Designing a minibinder against a HIT domain-containing protein

The target is a HIT domain-containing protein from unclassified Gammaproteobacteria.

Target sequence: MVFTLDNSLENTTFKILDLALSEVRLKDNKNYPWVILVPRVENAITEIFQLNENQQNTLTKEIAHISKCMQAYFRSDKLNIGALGNIVSQLHIHVIARFKSDLLWPHSVWQEKLTGEKYKDAEREKLINYLHMAFK

Starting binder sequence: GVESLMTGEELEEFRRLKRALREARERDRERRRAARAAGDEDVDSYLESDVMLVRLKTFLFDIYYKYTGGNAKAAMEMAEAYLAQ

Backbone model:
Amino acid sequence: MVFTLDNSLENTTFKILDLALSEVRLKDNKNYPWVILVPRVENAITEIFQLNENQQNTLTKEIAHISKCMQAYFRSDKLNIGALGNIVSQLHIHVIARFKSDLLWPHSVWQEKLTGEKYKDAEREKLINYLHMAFK
Amino acid sequence: GVESLMTGEELEEFRRLKRALREARERDRERRRAARAAGDEDVDSYLESDVMLVRLKTFLFDIYYKYTGGNAKAAMEMAEAYLAQ
Repeated sequence: MVFTLDNSLENTTFKILDLALSEVRLKDNKNYPWVILVPRVENAITEIFQLNENQQNTLTKEIAHISKCMQAYFRSDKLNIGALGNIVSQLHIHVIARFKSDLLWPHSVWQEKLTGEKYKDAEREKLINYLHMAFK
Repeated sequence: GVESLMTGEELEEFRRLKRALREARERDRERRRAARAAGDEDVDSYLESDVMLVRLKTFLFDIYYKYTGGNAKAAMEMAEAYLAQ
């Protein structure tokens, strides 16, 4: 089995860590704190139902674990969780912290035009270091 | 201890977080007792105290991260050591 991270995901996110199944990465938008979980499976697998039962169970537990950590850290009002894949077909699960005060509330962040402030380098590095330790 | 590294505002928040954790643990225990009394030995796995513990750990990490000049490994170890006592 060969896992290769899609170049678009690699170029638009920053690695945080590897969990049992998924590589976890940070998207660069601090107005909507946002990670993706990329199951390290063969690239022909593009949908959750194509994972075997053990992988599905592991993914679900990883999503729940990441969600708990993100909610606690960012103090979000909600988590939005989704798998789209319309642009990048490699299976990846979004976990996004949402606030009743954010500009798009109550609408999804998947809009034609999404704006947001990037993390400053030092801020991003501190966050990645924390999440690397906290997500284990 | 770690309080000497905190501003007044940080100390106030620290005290709030410790109280919140204590209260979350009590609510978790009350739910488990109520579930057992109702014959449900497989109580839910969600614990409010897990979320509160992450929040307190995050706060301590931030304090120690400043103190150690940006040493994330040391900061996390110090936060975990505090919480283990």

All structures and binding effects described here are computed predictions rather than measurements.

1. R33→A, in the binder's first helix, is predicted to be harmless. Neither arginine nor alanine keeps a steady contact with the target here, which probably explains why losing a long, charged side chain matters so little. With nothing gained, the starting sequence remains the best design so far.

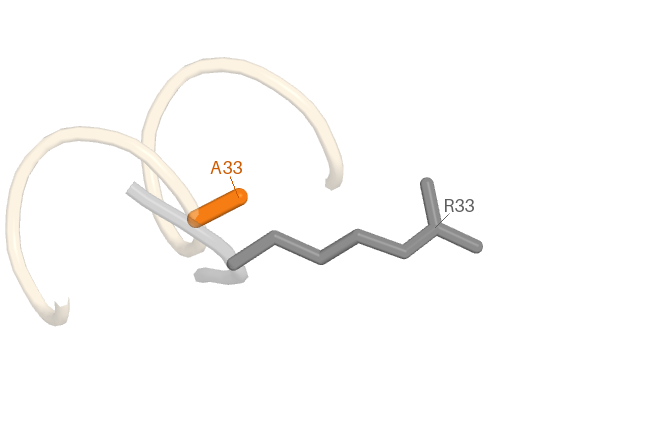
R33→A, with the old side chain gray and the new one orange; target residues, blue in close-ups, are too distant to appear here. Each close-up shows one of several predicted models, with close polar atoms joined by dashes; the text counts only contacts that most of the models share.

2. F61→W, in helix 2, leaves predicted binding about the same. Phenylalanine rests against target K126 and Y130, and the larger tryptophan keeps both contacts while also reaching M133. The site seems to have room for a bigger aromatic ring without rewarding it, and F61 stays.

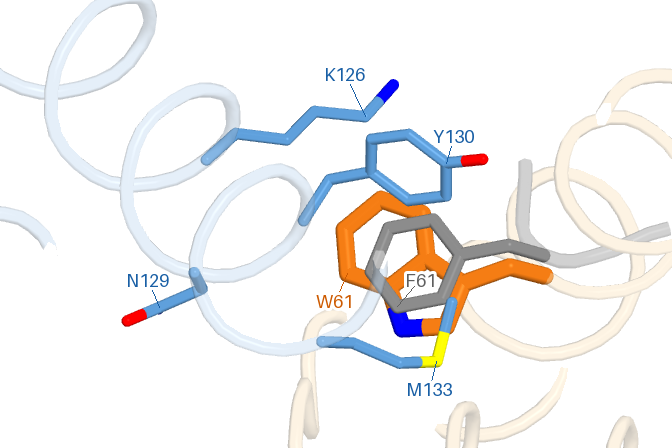
F61→W beside target K126, N129, Y130 and M133.

3. The mutation A72→K, in the binder's helix 3, is predicted to weaken binding and is dropped. Alanine sits against target N129, whereas the lysine variant cannot be placed reliably on the target. A long, positive side chain may fit poorly where a methyl group allowed a close approach.

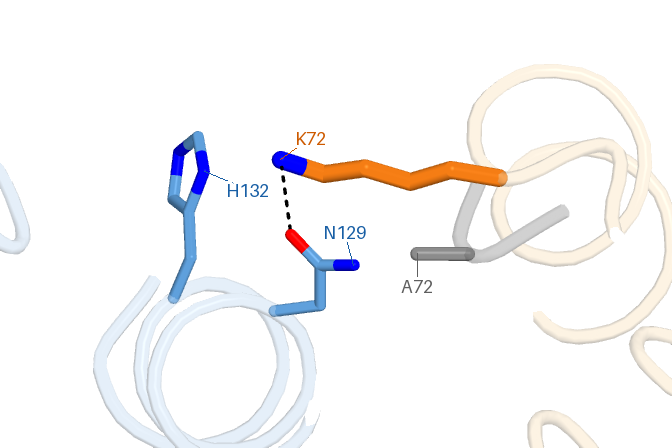
Binder A72→K near target N129 and H132.

4. V51→T, in helix 2, is predicted to make little difference. Valine touches target A72; threonine has a similar shape but trades a methyl for a hydroxyl. The variant's placement is uncertain, so we cannot say whether the contact survives. V51 is retained.

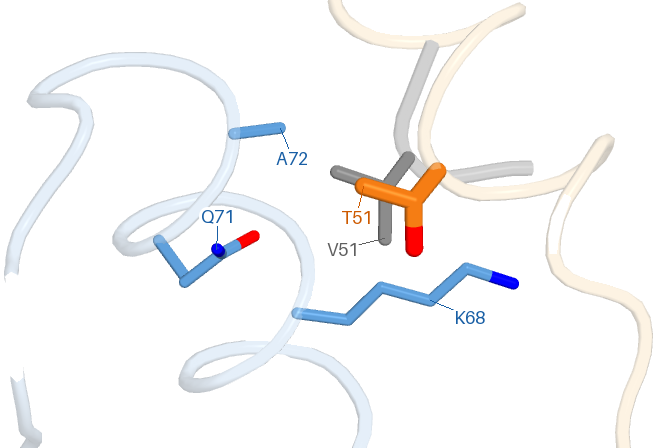
V51→T with target K68, Q71 and A72.

5. Y65→K, further along helix 2, is predicted to be harmful. Tyrosine lies against target K126, and no dependable binding arrangement emerges with lysine in its place. The mutation plausibly costs a flat packing surface while bringing two positive charges together. Y65 stays.

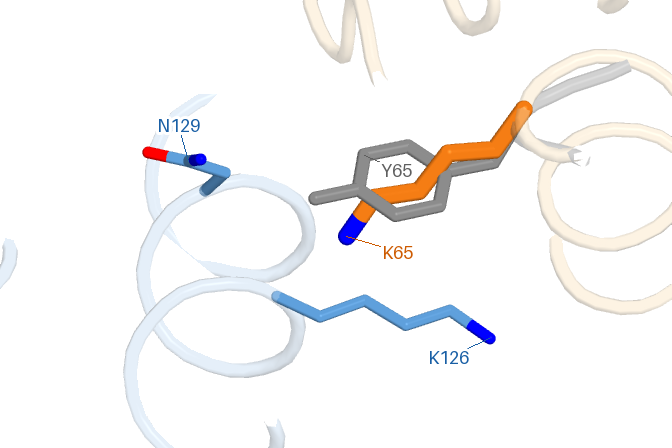
Y65→K, overlaid on the earlier design's pose, with target K126 and N129.

6. R55→K, in helix 2, is predicted to weaken binding and is not kept. Arginine packs against target A72 and R75, although it shares the charge of R75. The lysine variant has no clear placement. It may retain the repulsion while losing the packing offered by arginine's broad tip.

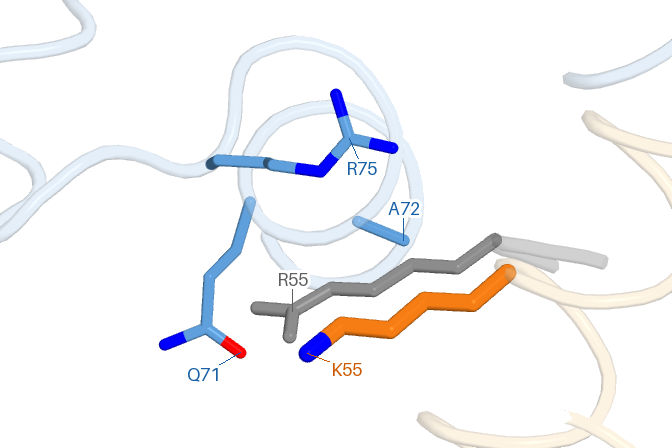
R55→K near target Q71, A72 and R75.

7. In helix 3, M76→L is predicted to be harmful. Methionine contacts target Y130 and M133, while the contacts of leucine cannot be assigned with confidence. Both are hydrophobic, so shape is the likelier cause: shorter, branched leucine may not follow the surface as flexible methionine does. M76 remains.

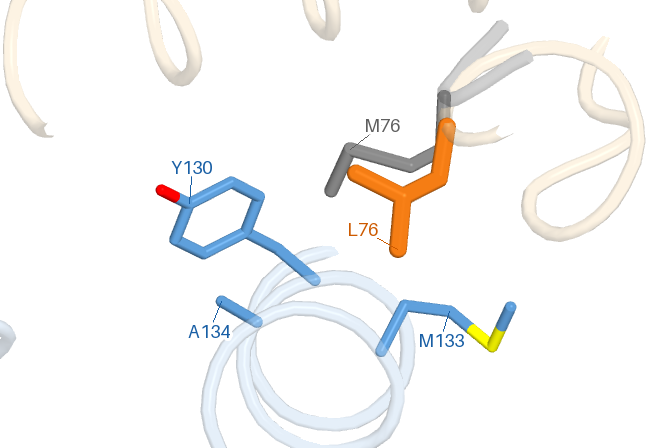
M76→L with target Y130, M133 and A134.

8. V54→A, in helix 2, is predicted to be harmless. Valine packs against target A72, and alanine only grazes A72 and Y130. The extra bulk of valine apparently contributes little in this arrangement, but removing it brings no benefit, so the best design so far is unchanged.

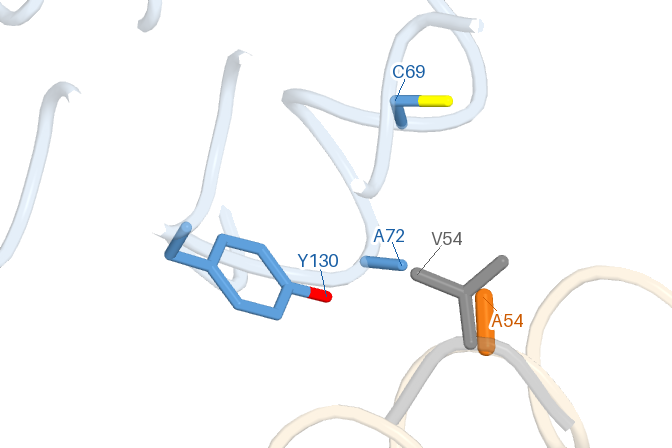
V54→A beside target C69, A72 and Y130.

9. Together, V54→M and F61→D in helix 2 and M76→R in helix 3 are predicted to weaken binding. The original residues cover target A72, K126, Y130 and M133, and the variant finds no reliable pose. Placing two charges against a largely nonpolar patch is a likely cost, though this step cannot separate the mutations. None is kept.

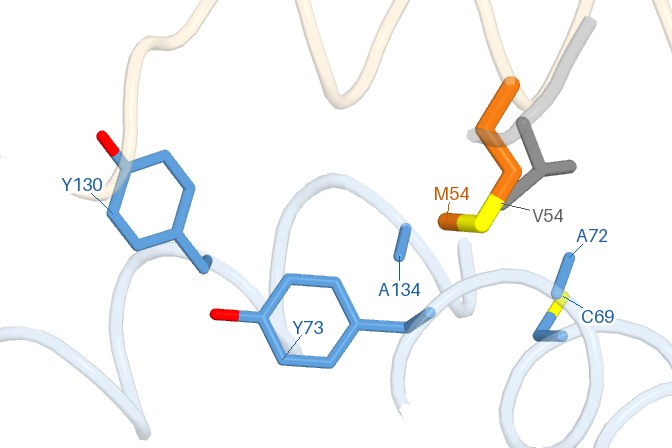
V54→M among target C69, A72, Y73, Y130 and A134.

10. V54→Y and D62→Q in helix 2, with K73→Y in helix 3, are predicted to be harmful. Beforehand, V54 touches target A72, D62 forms a salt bridge with target K126, and K73 leans on target M133. The new contacts are uncertain. Crowding at position 54 or loss of the charge pair could contribute, and the set is discarded.

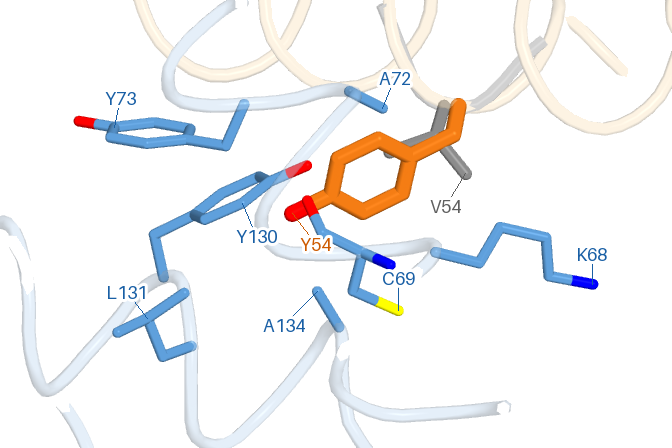
V54→Y, overlaid on the earlier pose, with target residues including K68, C69, A72 and Y130.

11. The combination of L17→W in helix 1 with V54→W and Y65→S in helix 2 is predicted to weaken binding. L17 only brushes target R75, while V54 and Y65 meet target A72 and K126, respectively. The variant cannot be positioned with confidence. The tryptophans may be too bulky, or serine too small to replace the tyrosine ring. The starting sequence stands.

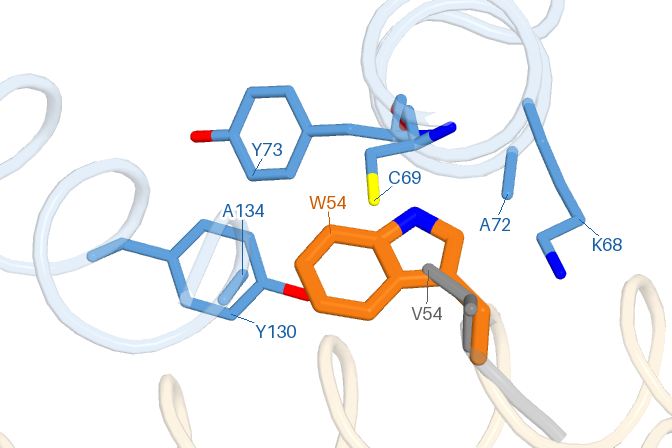
V54→W, overlaid on the earlier pose, with target residues including C69, A72, Y73 and Y130.

12. R55→Q and F61→V in helix 2, plus A72→Q in helix 3, are predicted to be harmful and are set aside. These binder positions originally contact target A72 and R75, K126 and Y130, and N129, respectively. No trustworthy arrangement replaces the old one. Any relief from removing the positive charge at 55 may be outweighed by lost packing or added bulk at binder position 72.

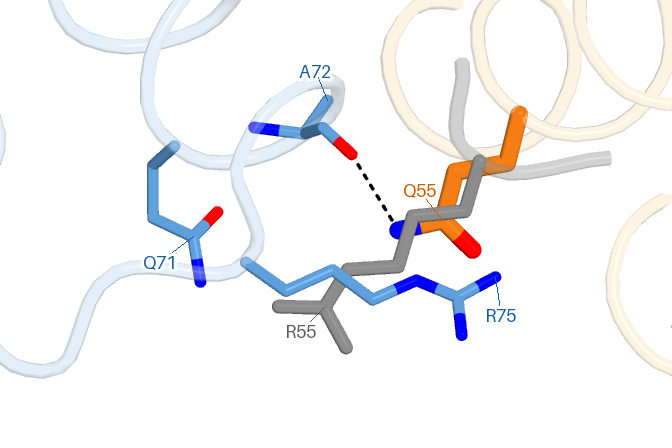
R55→Q near target Q71, A72 and R75.

13. R55→D, in helix 2, is predicted to strengthen binding greatly. Where arginine faced the like charge of target R75, aspartate forms a salt bridge with it. The binder also shifts: V54 meets target Y73, and K57 packs against target M133 and hydrogen-bonds to the backbone of A134. In exchange, V51 leaves target A72, and the salt bridges from binder E13 to target R75 and binder D62 to target K126 disappear. Turning repulsion into attraction probably drives the gain, consistent with lysine failing to help, though the new pose may contribute too. This becomes the best design so far.

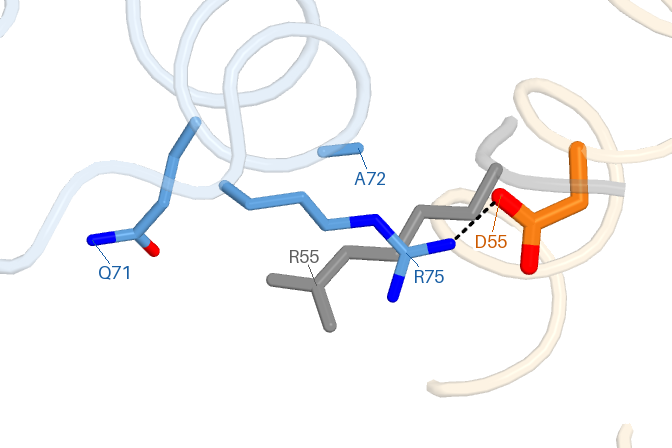
R55→D near target Q71, A72 and R75.

14. On the D55 design, Y65→H in helix 2 with K73→I and L83→I in helix 3 is predicted to be very harmful. Y65 lies against target K126, K73 skims target N129, and L83 rests on target M133. The variant's pose is unresolved. A smaller ring at 65 or isoleucine's weaker preference for helices might be responsible, but no mutation can be singled out, and all are dropped.

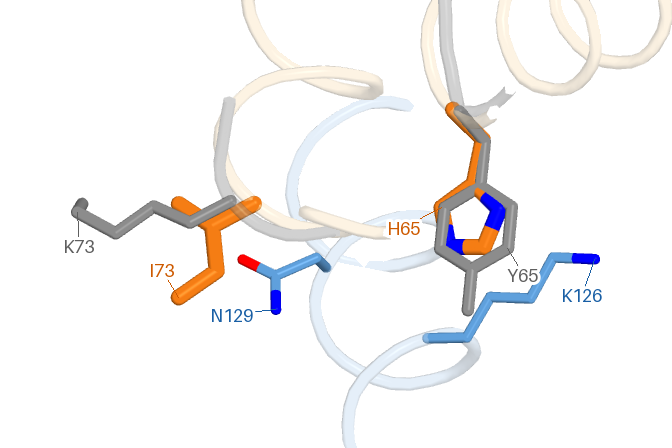
K73→I and Y65→H, overlaid on the earlier pose, with target K126 and N129.

15. G1→S at the binder's N terminus, M52→E in helix 2 and A79→G in helix 3 are together predicted to be very helpful. Positions 1 and 52 have no steady target contact before or after, and glycine only grazes target M133, against which alanine packed. Elsewhere, binder V54 leaves target A72 and gains K68, D55 forms a salt bridge with K68 as binder D50 loses its contacts there, and binder K57 gains a hydrogen bond to the backbone of target M133. Removing a methyl group may let the helices settle differently, but this step alone cannot assign credit. All three mutations join D55 in the best design so far.

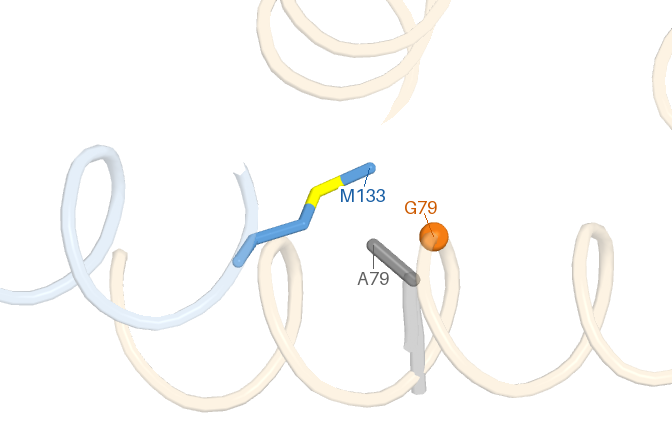
A79→G beside target M133.

16. V54→L in helix 2, with A75→V and L83→M in helix 3, is predicted to weaken binding sharply. V54 now nestles against target K68 and C69, while A75 and L83 lightly touch target M133. The variant has no dependable placement. Larger side chains at 54 and 75 could push the surfaces apart, although their effects are not isolated. The set is not carried forward.

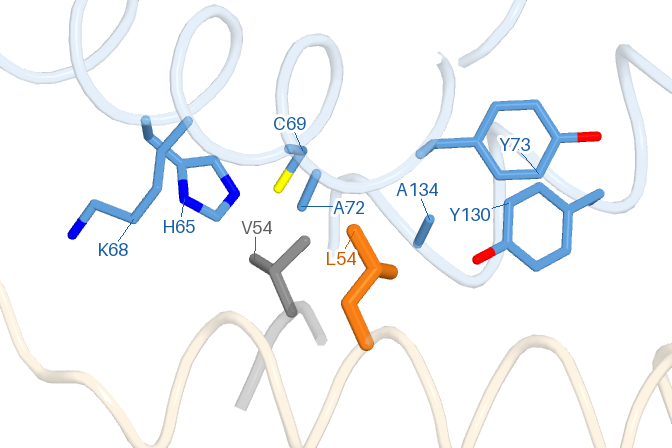
V54→L among target residues including H65, K68, C69 and A72.

17. S45→D in a loop, together with T58→Y and L60→D in helix 2, is predicted to be strongly harmful. S45 and L60 make only glancing contact with target K61 and M133, respectively, but T58 packs against target A72 and Y130 and hydrogen-bonds to Y130. The variant's contacts are unclear. Tyrosine may not fit the space that threonine occupies, and aspartate at 60 may destabilize the helix. These mutations are dropped.

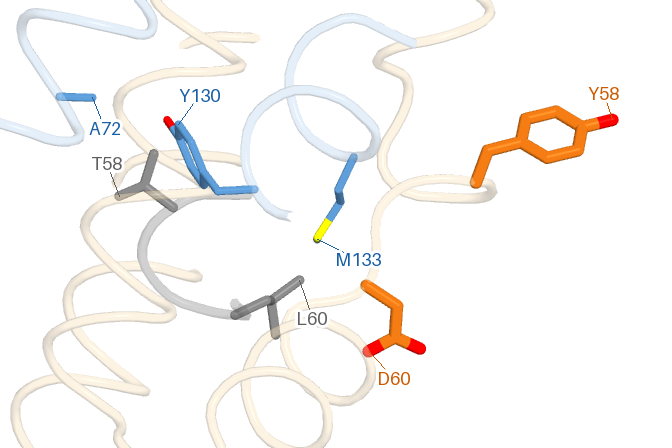
T58→Y and L60→D, overlaid on the earlier pose, with target A72, Y130 and M133.

18. G79→A, which restores the original residue in helix 3, is predicted to weaken binding greatly. Glycine just brushes target M133, and with alanine the binder can no longer be placed reliably. Because S1 and E52 remain, this step isolates G79 as important in this background. Its faint contact does not explain so large an effect; perhaps having no side chain permits a closer approach. G79 stays.

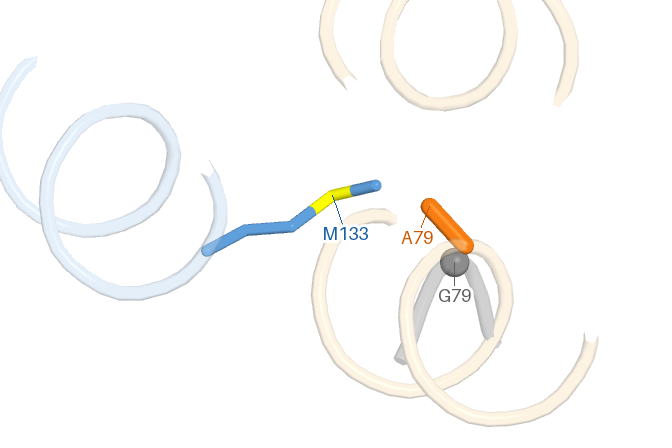
G79→A, overlaid on the earlier pose, beside target M133.

The best design overall comes from step 15. It carries G1→S, M52→E, R55→D and A79→G, has a confidently modelled interface, and is predicted to bind far more strongly than the starting design.

Final binder sequence: SVESLMTGEELEEFRRLKRALREARERDRERRRAARAAGDEDVDSYLESDVELVDLKTFLFDIYYKYTGGNAKAAMEMGEAYLAQ

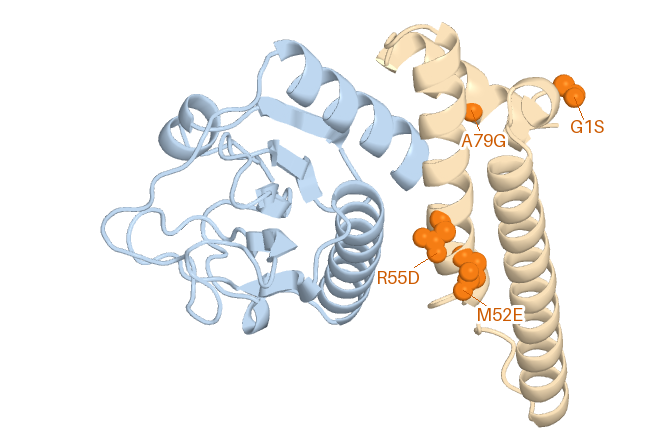
The final complex, with the target pale blue, the binder pale orange and the side chains that differ from the start as orange spheres.

For this target, the predictions favor a binder that lays helices 2 and 3 across the target helices bearing K68 to A72 and E125 to A134. The clearest preferences are for aspartate at binder position 55 and glycine at 79. D55 faces a positive region, pairing with target R75 when first introduced and with K68 in the final model, while G79 appears to leave room for target M133. S1 and E52 are never tested alone.

Along helix 2, the models favor compact side chains followed by aromatic ones. V51 and V54 rest on target K68, V54 also meets C69, and T58 hydrogen-bonds to target Y130. F61 spans target K126, N129, Y130 and M133, and Y65 covers K126. In helix 3, they favor the small binder A72 against target E125, K126 and N129, and the flexible M76 against target N129, H132 and M133. Binder K57 hydrogen-bonds to the backbone at the target's C-terminal end, and binder E80 pairs with target K136, although neither role is tested by mutation.

The predictions argue against a positive charge at binder position 55, lysine at 65 or 72, leucine at 76, and restoring alanine at 79. They also disfavor larger side chains at 54 or 58 and loss of the aromatic ring at 61, with less certainty, since those changes appear only in combinations.